A helical minibinder against ribosomal protein bS16

A tyrosine on one strand of the target, able to offer both an aromatic face and a hydrogen bond, lay at the middle of the modelled binding site. The target was small ribosomal subunit protein bS16 from Actinomycetota, and the binder was a 66-residue miniprotein. All structures were computed, and every effect on binding was judged by a calculated score, with nothing measured.

Target sequence: MAVRLRLTRVGKKKQPTYRIVAADQRSPRDGRFIEIIGTYNPRAEPSAIKVNNTAAVKWLSQGAQPSERVRKLLELSGAWAAHTTGADAPEVFQVPEPEAAPEPTSEPVSAVASGSDA

Starting binder sequence: NIFRRIYRRLLFADLNVQLKFEYEIDELEERGEYREAERKRREKEEVQRIFDRLFEILEEAYRASQ

Structure prediction before any mutation:
């Protein structure tokens, strides 16, 4: 059995969103899936994406094949590097980042920026 | 770093364009306008090839900067 990591369209006609899913390759593109590993909402301002890197790496380690768009998302999220090189990646990747991850208003002296690129 | 920021913006632009095409194609098919949906699908594929080329260029530029 082969598992694919792919984008599926969900939501209403005028309000489409997408999920990143693990699905059997035999399943229809927008049909049944095994697990949701992320979401993409193009209508959010700014556009919002969330990737469960832990789940993504699990599926990749089991031989799941990502579509080209999903592979690019996993390169962005850090899951691809974690799978291929063992690099550290956050458990969950989000854009925009949740309020708690960066320290936007706390003391700059005591909560030095994490040094993440942007 | 600049390459990661450009990559992220290109990826979101690509996704947004592809989502918009898919939405328009779905609406056309629901109205029974299958000729127009197929024309729009071919346009989507052309734009997709443009984005794929842009990603190749960005990746080549990244490797050249190493």
């Amino acid at each position: 059995m082969a598992v694919r990591l792919r984008l599926t369209r969900v939501g209403k006609k005028k309000q489409p969103t997408y999920r990143i899913v693990a699905a059997d390759q035999r399943s229809p593109r927008d049909g049944r899936f095994i697990e949701i590993i992320g979401t993409y909402n193009p209508r959010a301002e700014p556009s919002a994406i969330k990737v469960n890197n832990t789940a993504a790496v699990k599926w990749l380690s089991q031989g799941a094949q990502p579509s080209e768009r999903v592979r690019k998302l996993l390169e962005l999220s850090g899951a691809w590097a974690a799978h291929t090189t063992g690099a550290d990646a956050p458990e969950v990747f989000q854009v925009p980042e949740p309020e708690a991850a960066p320290e936007p208003t706390s003391e700059p002296v005591s909560a030095v920026a994490s040094g993440s690129d942007a | 770093n600049i390459f990661r920021r450009i990559y992220r913006r290109l990826l979101f632009a690509d996704l947004n364009v592809q989502l918009k095409f898919e939405y328009e194609i779905d609406e056309l098919e629901e109205r029974g306008e299958y000729r127009e949906a197929e024309r729009k699908r071919r346009e989507k594929e052309e734009v997709q090839r443009i984005f794929d080329r842009l990603f190749e260029i960005l990746e080549e530029a990244y490797r050249a900067s190493q």

That tyrosine, Y40, met F12, L15, N16 and L19 of the binder's first helix. To one side, binder Y7, R8 and L11 lay against a target helix bearing K72, L73 and L76. To the other, binder D26 and E30 paired with target R9 and K13. Each variant was compared with the baseline, meaning the best design up to that point.

R8F, in the first helix, was predicted to be tolerated, and the baseline was retained. Phenylalanine rested on target L76 and V95 as arginine had, suggesting that either could supply the nonpolar contact. The binder shifted, gaining a salt bridge from its D14 to target K72 but losing the one from its D26 to target R9.

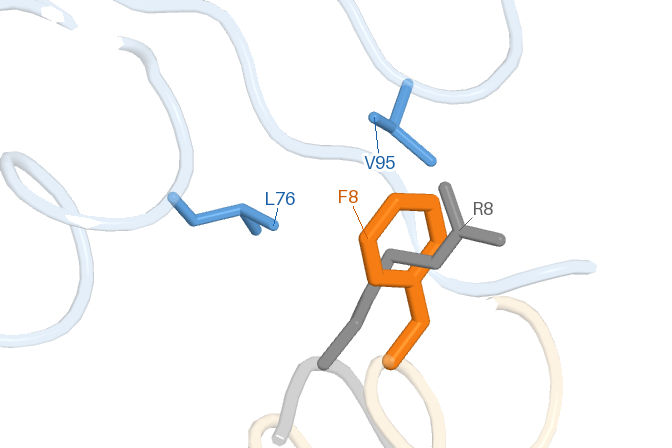
R8F beside target L76 and V95, with the old side chain in gray, the new one in orange and target residues in blue. Throughout, dashed lines are the polar contacts of just the one model drawn; the discussion ignores those that don't recur across predictions.

L15Y with E30W was far inferior by the score. Binder L15 had lain against target Y40 and E30 had paired with target K13, but the variant could not be placed reliably. Crowding at the centre or loss of the charge pair could have been responsible.

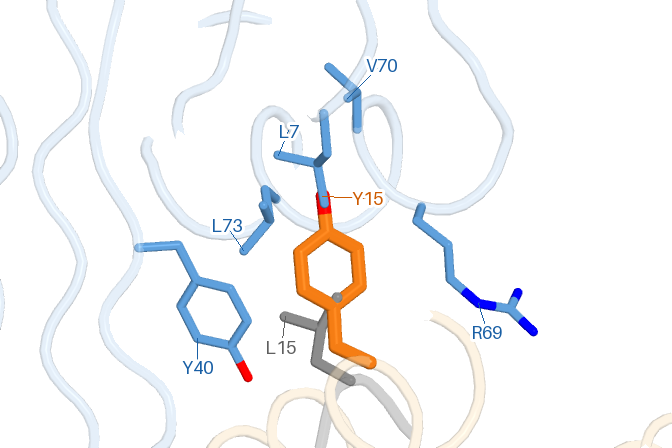
L15Y among target L7, Y40, R69, V70 and L73.

F12Y was predicted to be damaging. The phenylalanine had nestled against target Y40, I49 and V95, and with tyrosine no dependable binding arrangement emerged. Since the two differ only by a hydroxyl, there may have been little room at the ring's tip.

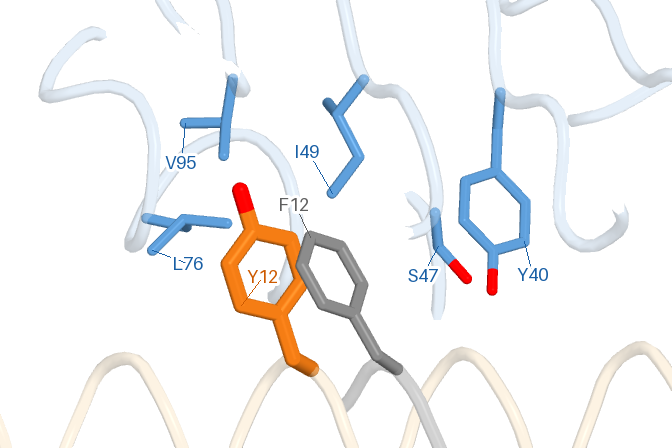
F12Y near target Y40, S47, I49, L76 and V95.

The combination of R4I and L19M was inferior by the score. Binder R4 had donated a hydrogen bond to the backbone of target L76, which an isoleucine side chain cannot do, and L19 had touched target Y18, Y40 and P42. The new complex was too uncertain to show which change mattered.

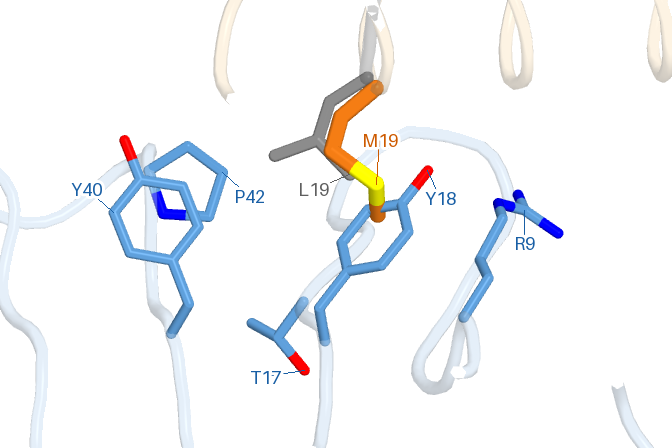
L19M laid onto the baseline pose, with target Y18, Y40 and P42.

L11I was neutral by the score and was not adopted. Isoleucine kept the leucine's contacts with target K72 and L76 while losing L73, so a differently branched side chain of equal size apparently sufficed.

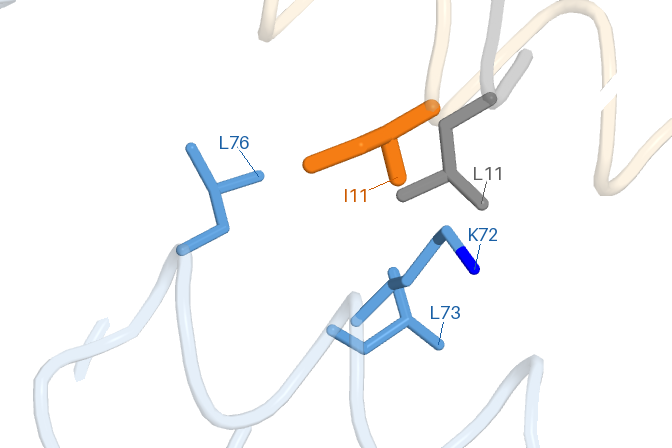
L11I against target K72, L73 and L76.

N1Y together with R4I was predicted to be damaging. Binder N1, at the chain's end, had lacked a steady partner, whereas R4 had bonded to the target backbone at L76. That made R4I the likelier cause, although it was not tested alone and the variant's position was unresolved.

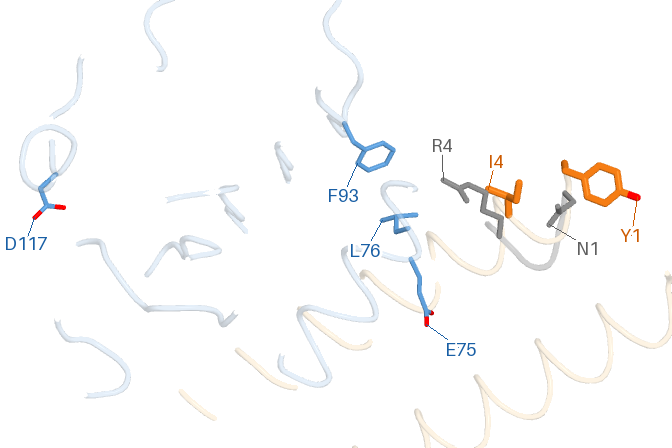
N1Y and R4I with target E75, L76, F93 and D117.

L19M alone was inferior by the score. Leucine's fit against target Y18, Y40 and P42 gave way to an uncertain model. Methionine is also nonpolar, so greasiness alone seemed insufficient, and its flexible chain may have been harder to hold in place.

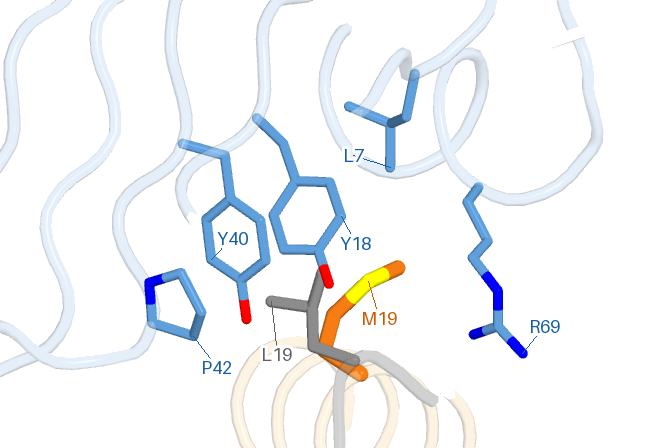
L19M near target L7, Y18, Y40, P42 and R69.

L19Y was superior by the score and became the baseline. The side chain left target Y18 and Y40, kept P42, and reached P16 and R43 in the target's loops. Aromatic rings stack well against proline and arginine, which plausibly explained the gain. Binder N16 still hydrogen-bonded to target Y40, now by way of the backbone.

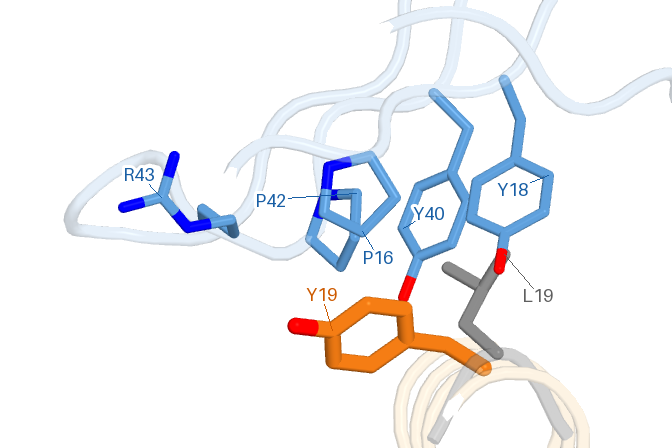
L19Y among target P16, Y18, Y40, P42 and R43.

Y7H with E22D was predicted to be highly advantageous, and both were carried forward. In the baseline, binder Y7 had leaned on target K72 and E75. Histidine kept those contacts, added L76 and hydrogen-bonded to the K72 backbone. At binder position 22, aspartate preserved the hydrogen bond to target Y18 and also touched P16, while Q48 in the binder's second helix gained a backbone hydrogen bond with target R69. The smaller side chains may have allowed a closer fit, but neither could be credited separately.

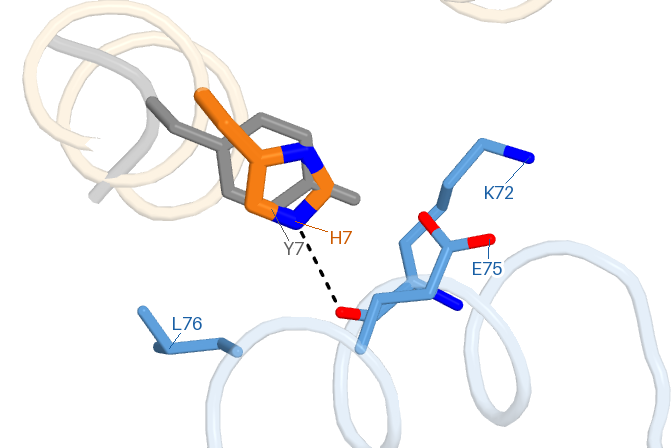
Y7H beside target K72, E75 and L76.

D14A was superior by the score and joined the baseline. Alanine gave up a salt bridge to target R69 but stayed in contact with it. The arginine now also met binder L15, and its backbone hydrogen bond with binder Q48 gave way to a side-chain one. A small neighbour perhaps let R69 settle between the helices, more than repaying the lost charge pair.

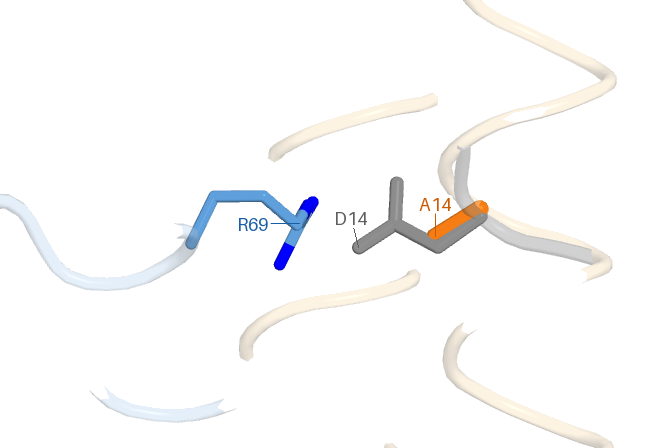
D14A next to target R69.

A14T with F55Q was far inferior by the score. The binder moved: position 14 passed from target R69 to K72, and position 55, in the second helix, traded packing against K72 for a hydrogen bond to target E75. Binder H7 lost its hold on target K72 and L76. The displacement probably cost more than the new contacts supplied, though either substitution might have caused it.

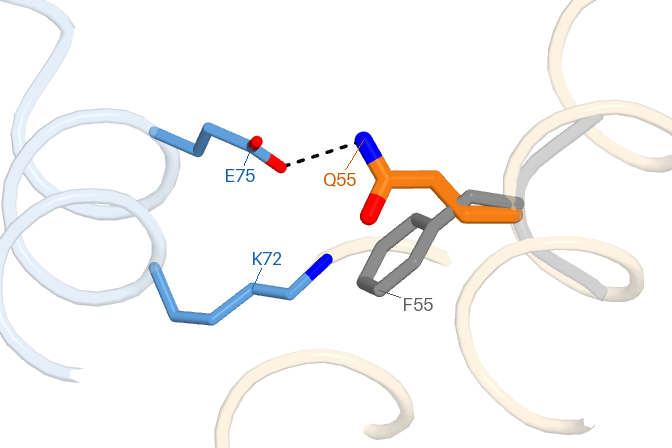
F55Q with target K72 and E75, the old binder laid onto the new pose.

L15Y combined with Y19M was predicted to be severely damaging. Binder L15 had contacted target Y40 and R69, and Y19 had covered target P16, P42 and R43. No trustworthy complex remained. The result agreed with methionine's earlier showing and cast further suspicion on tyrosine at position 15 without isolating it.

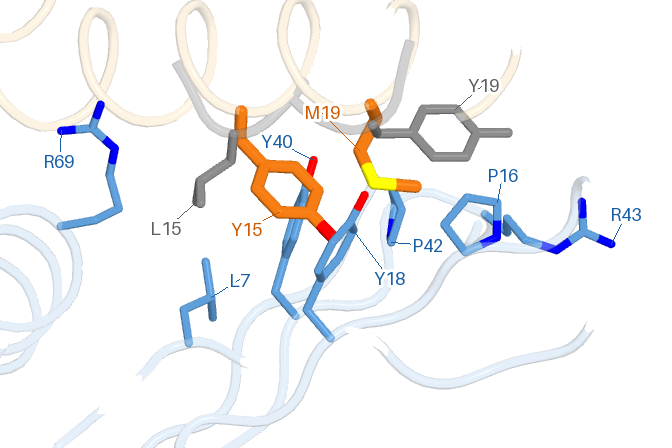
L15Y and Y19M laid onto the baseline pose, with target P16, Y40, P42, R43 and R69.

Q18M with Y19E was greatly inferior by the score. Binder Q18 had rested on target Y18, and Y19 on the loop prolines and R43, but the variant's contacts could not be assigned with confidence. Glutamate would be a poor replacement for a ring against proline, although Q18M might also have contributed.

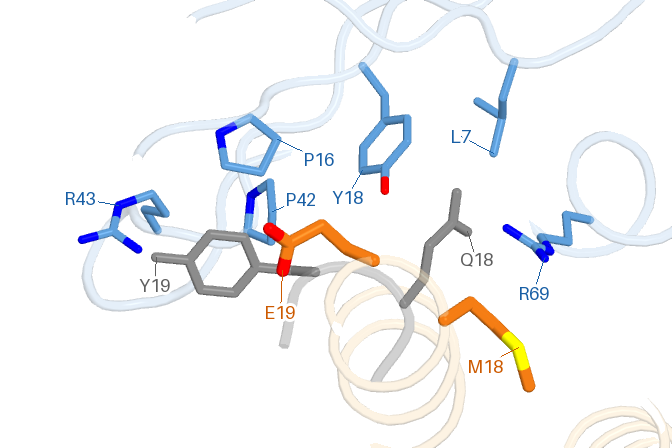
Q18M and Y19E near target P16, Y18, P42 and R43.

F12W was predicted to be damaging. Tryptophan touched target S47, I49 and V95, just as phenylalanine did in this baseline, yet binder H7 lost target L76 and binder R8 lost V95. The backbone hydrogen bond with target Y40 passed from binder N16 to L15. The larger ring seemed to fit at its neighbours' expense.

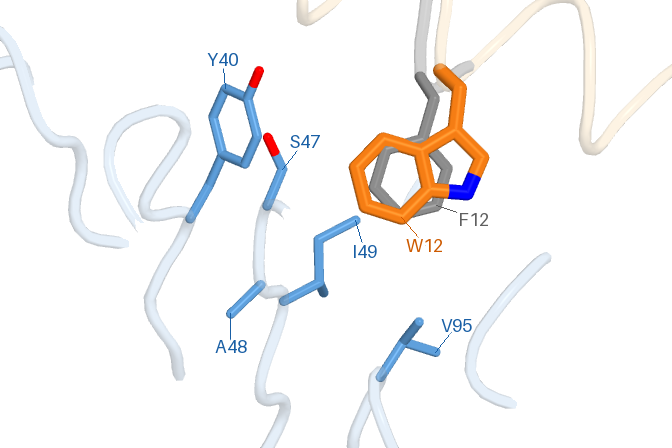
F12W among target Y40, S47, I49 and V95.

L11F was far inferior by the score. Phenylalanine retained target K72, L73 and L76 and added R69, but the hydrogen bonds from binder N16 to target Y40 and from binder Q48 to R69 disappeared, as did the packing of binder H7 against K72. Extra bulk against the target helix probably disturbed the surrounding fit.

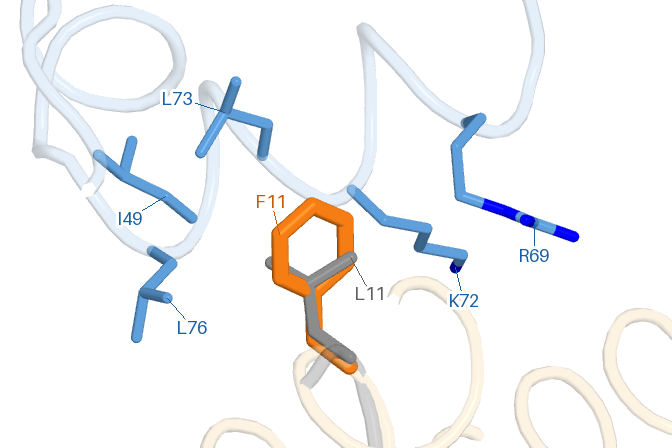
L11F against target I49, R69, K72, L73 and L76.

F12Y, made on the current baseline, was again predicted to be damaging. Of target S47, I49 and V95, tyrosine kept only I49. Binder R8 also lost V95, and H7 lost its hydrogen bond to target K72, consistent with a longer side chain unsettling this end of the helix.

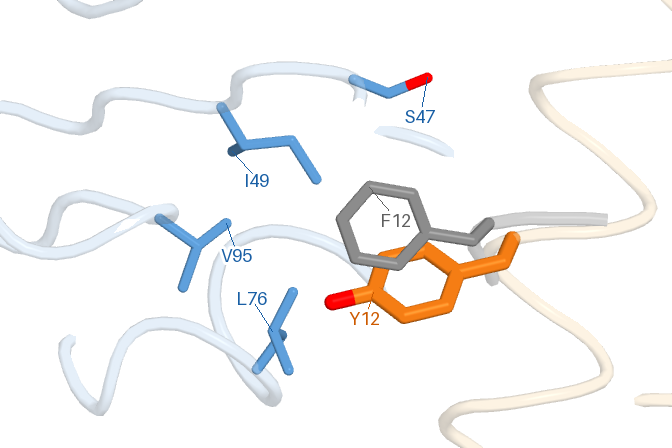
F12Y beside target S47, I49, L76 and V95.

N16Q with E30R was predicted to be strongly damaging. Where asparagine had formed a backbone hydrogen bond with target Y40, glutamine only grazed Y40 and P42. Binder E30 had by now paired with target K14, whereas arginine, sharing the lysine's charge, found no lasting partner. Binder D52 also came near target E68, another like-charge pairing. The penalty could not be divided between the substitutions.

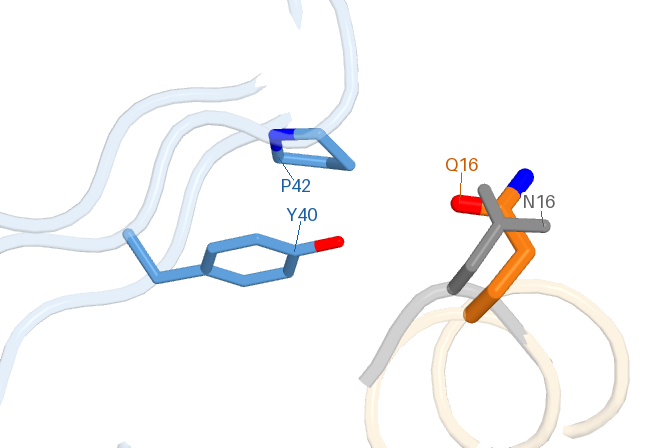
N16Q near target Y40 and P42.

R8K was predicted to be tolerated and left the baseline unchanged. Lysine lay across target L76 and V95 as arginine had. Together with R8F, this suggested that the hydrocarbon portion mattered more here than the charged tip.

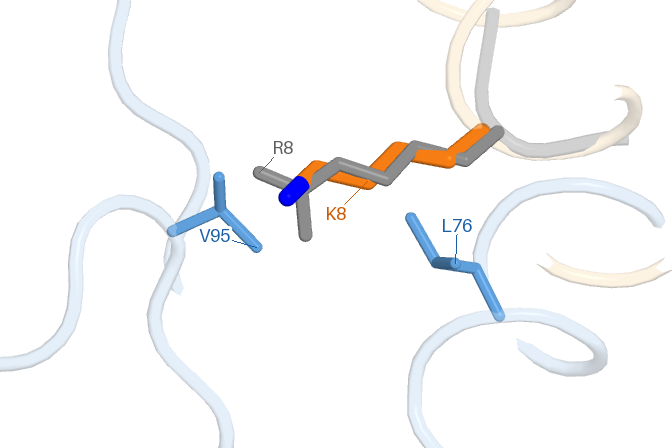
R8K beside target L76 and V95.

F12Q was about level with the baseline by the score and was not kept. In place of phenylalanine's packing against target S47, I49 and V95, glutamine merely brushed Y40, I49 and V95, and binder H7 lost target E75. These thinner contacts did not explain the tolerance, but the series implied that excess size at position 12 cost more than polarity.

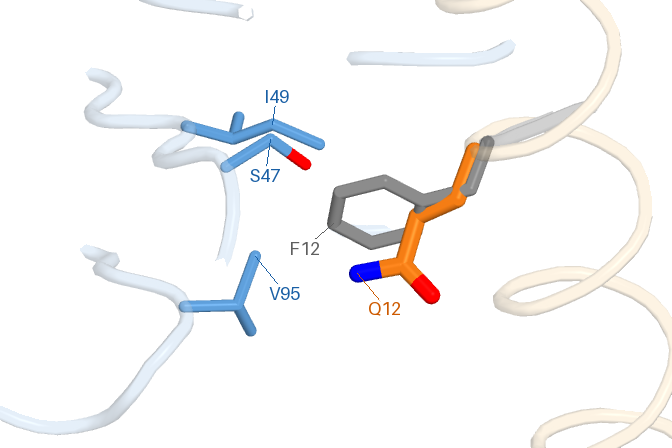
F12Q near target S47, I49 and V95.

The best design overall carried Y7H, D14A, L19Y and E22D. It was far superior to the start by the score, and its interface was predicted with confidence.

Final binder sequence: NIFRRIHRRLLFAALNVQYKFDYEIDELEERGEYREAERKRREKEEVQRIFDRLFEILEEAYRASQ

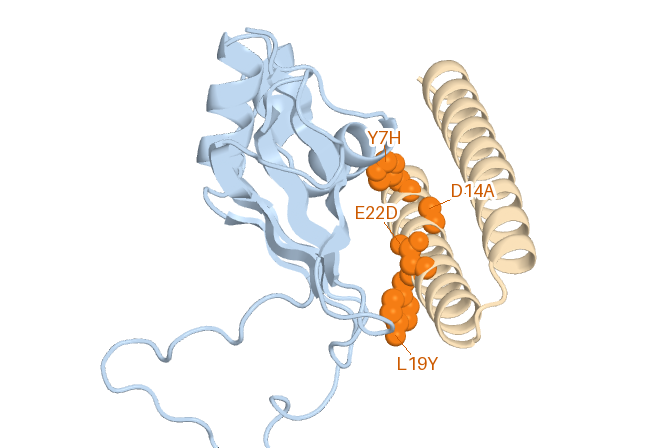
The final complex, with the target in pale blue, the binder in pale orange and the side chains from Y7H, D14A, L19Y and E22D as orange spheres.

The predictions favored a binder helix with closely sized side chains along its contact face. Single substitutions supported tyrosine at position 19 against target P16, P42 and R43, alanine at 14 beside target R69, and leucine or isoleucine at 11 against the target helix. Histidine at 7 and aspartate at 22 were favored as a pair, hydrogen-bonding to the target's K72 backbone and Y18. The preferred model also kept binder L15 and N16 at target Y40, binder F55 on target K72, and acidic residues at 26, 30, 52 and 59 opposite target R9, K14, R69 and K72.

Binder position 8 accepted arginine, lysine or phenylalanine, and position 12 accepted phenylalanine or glutamine. The predictions disfavored phenylalanine at 11, larger rings at 12 and methionine at 19. Evidence from paired substitutions alone argued, less firmly, against isoleucine at 4, tyrosine at 15, glutamate at 19, and the changes tried at 16, 30 and 55.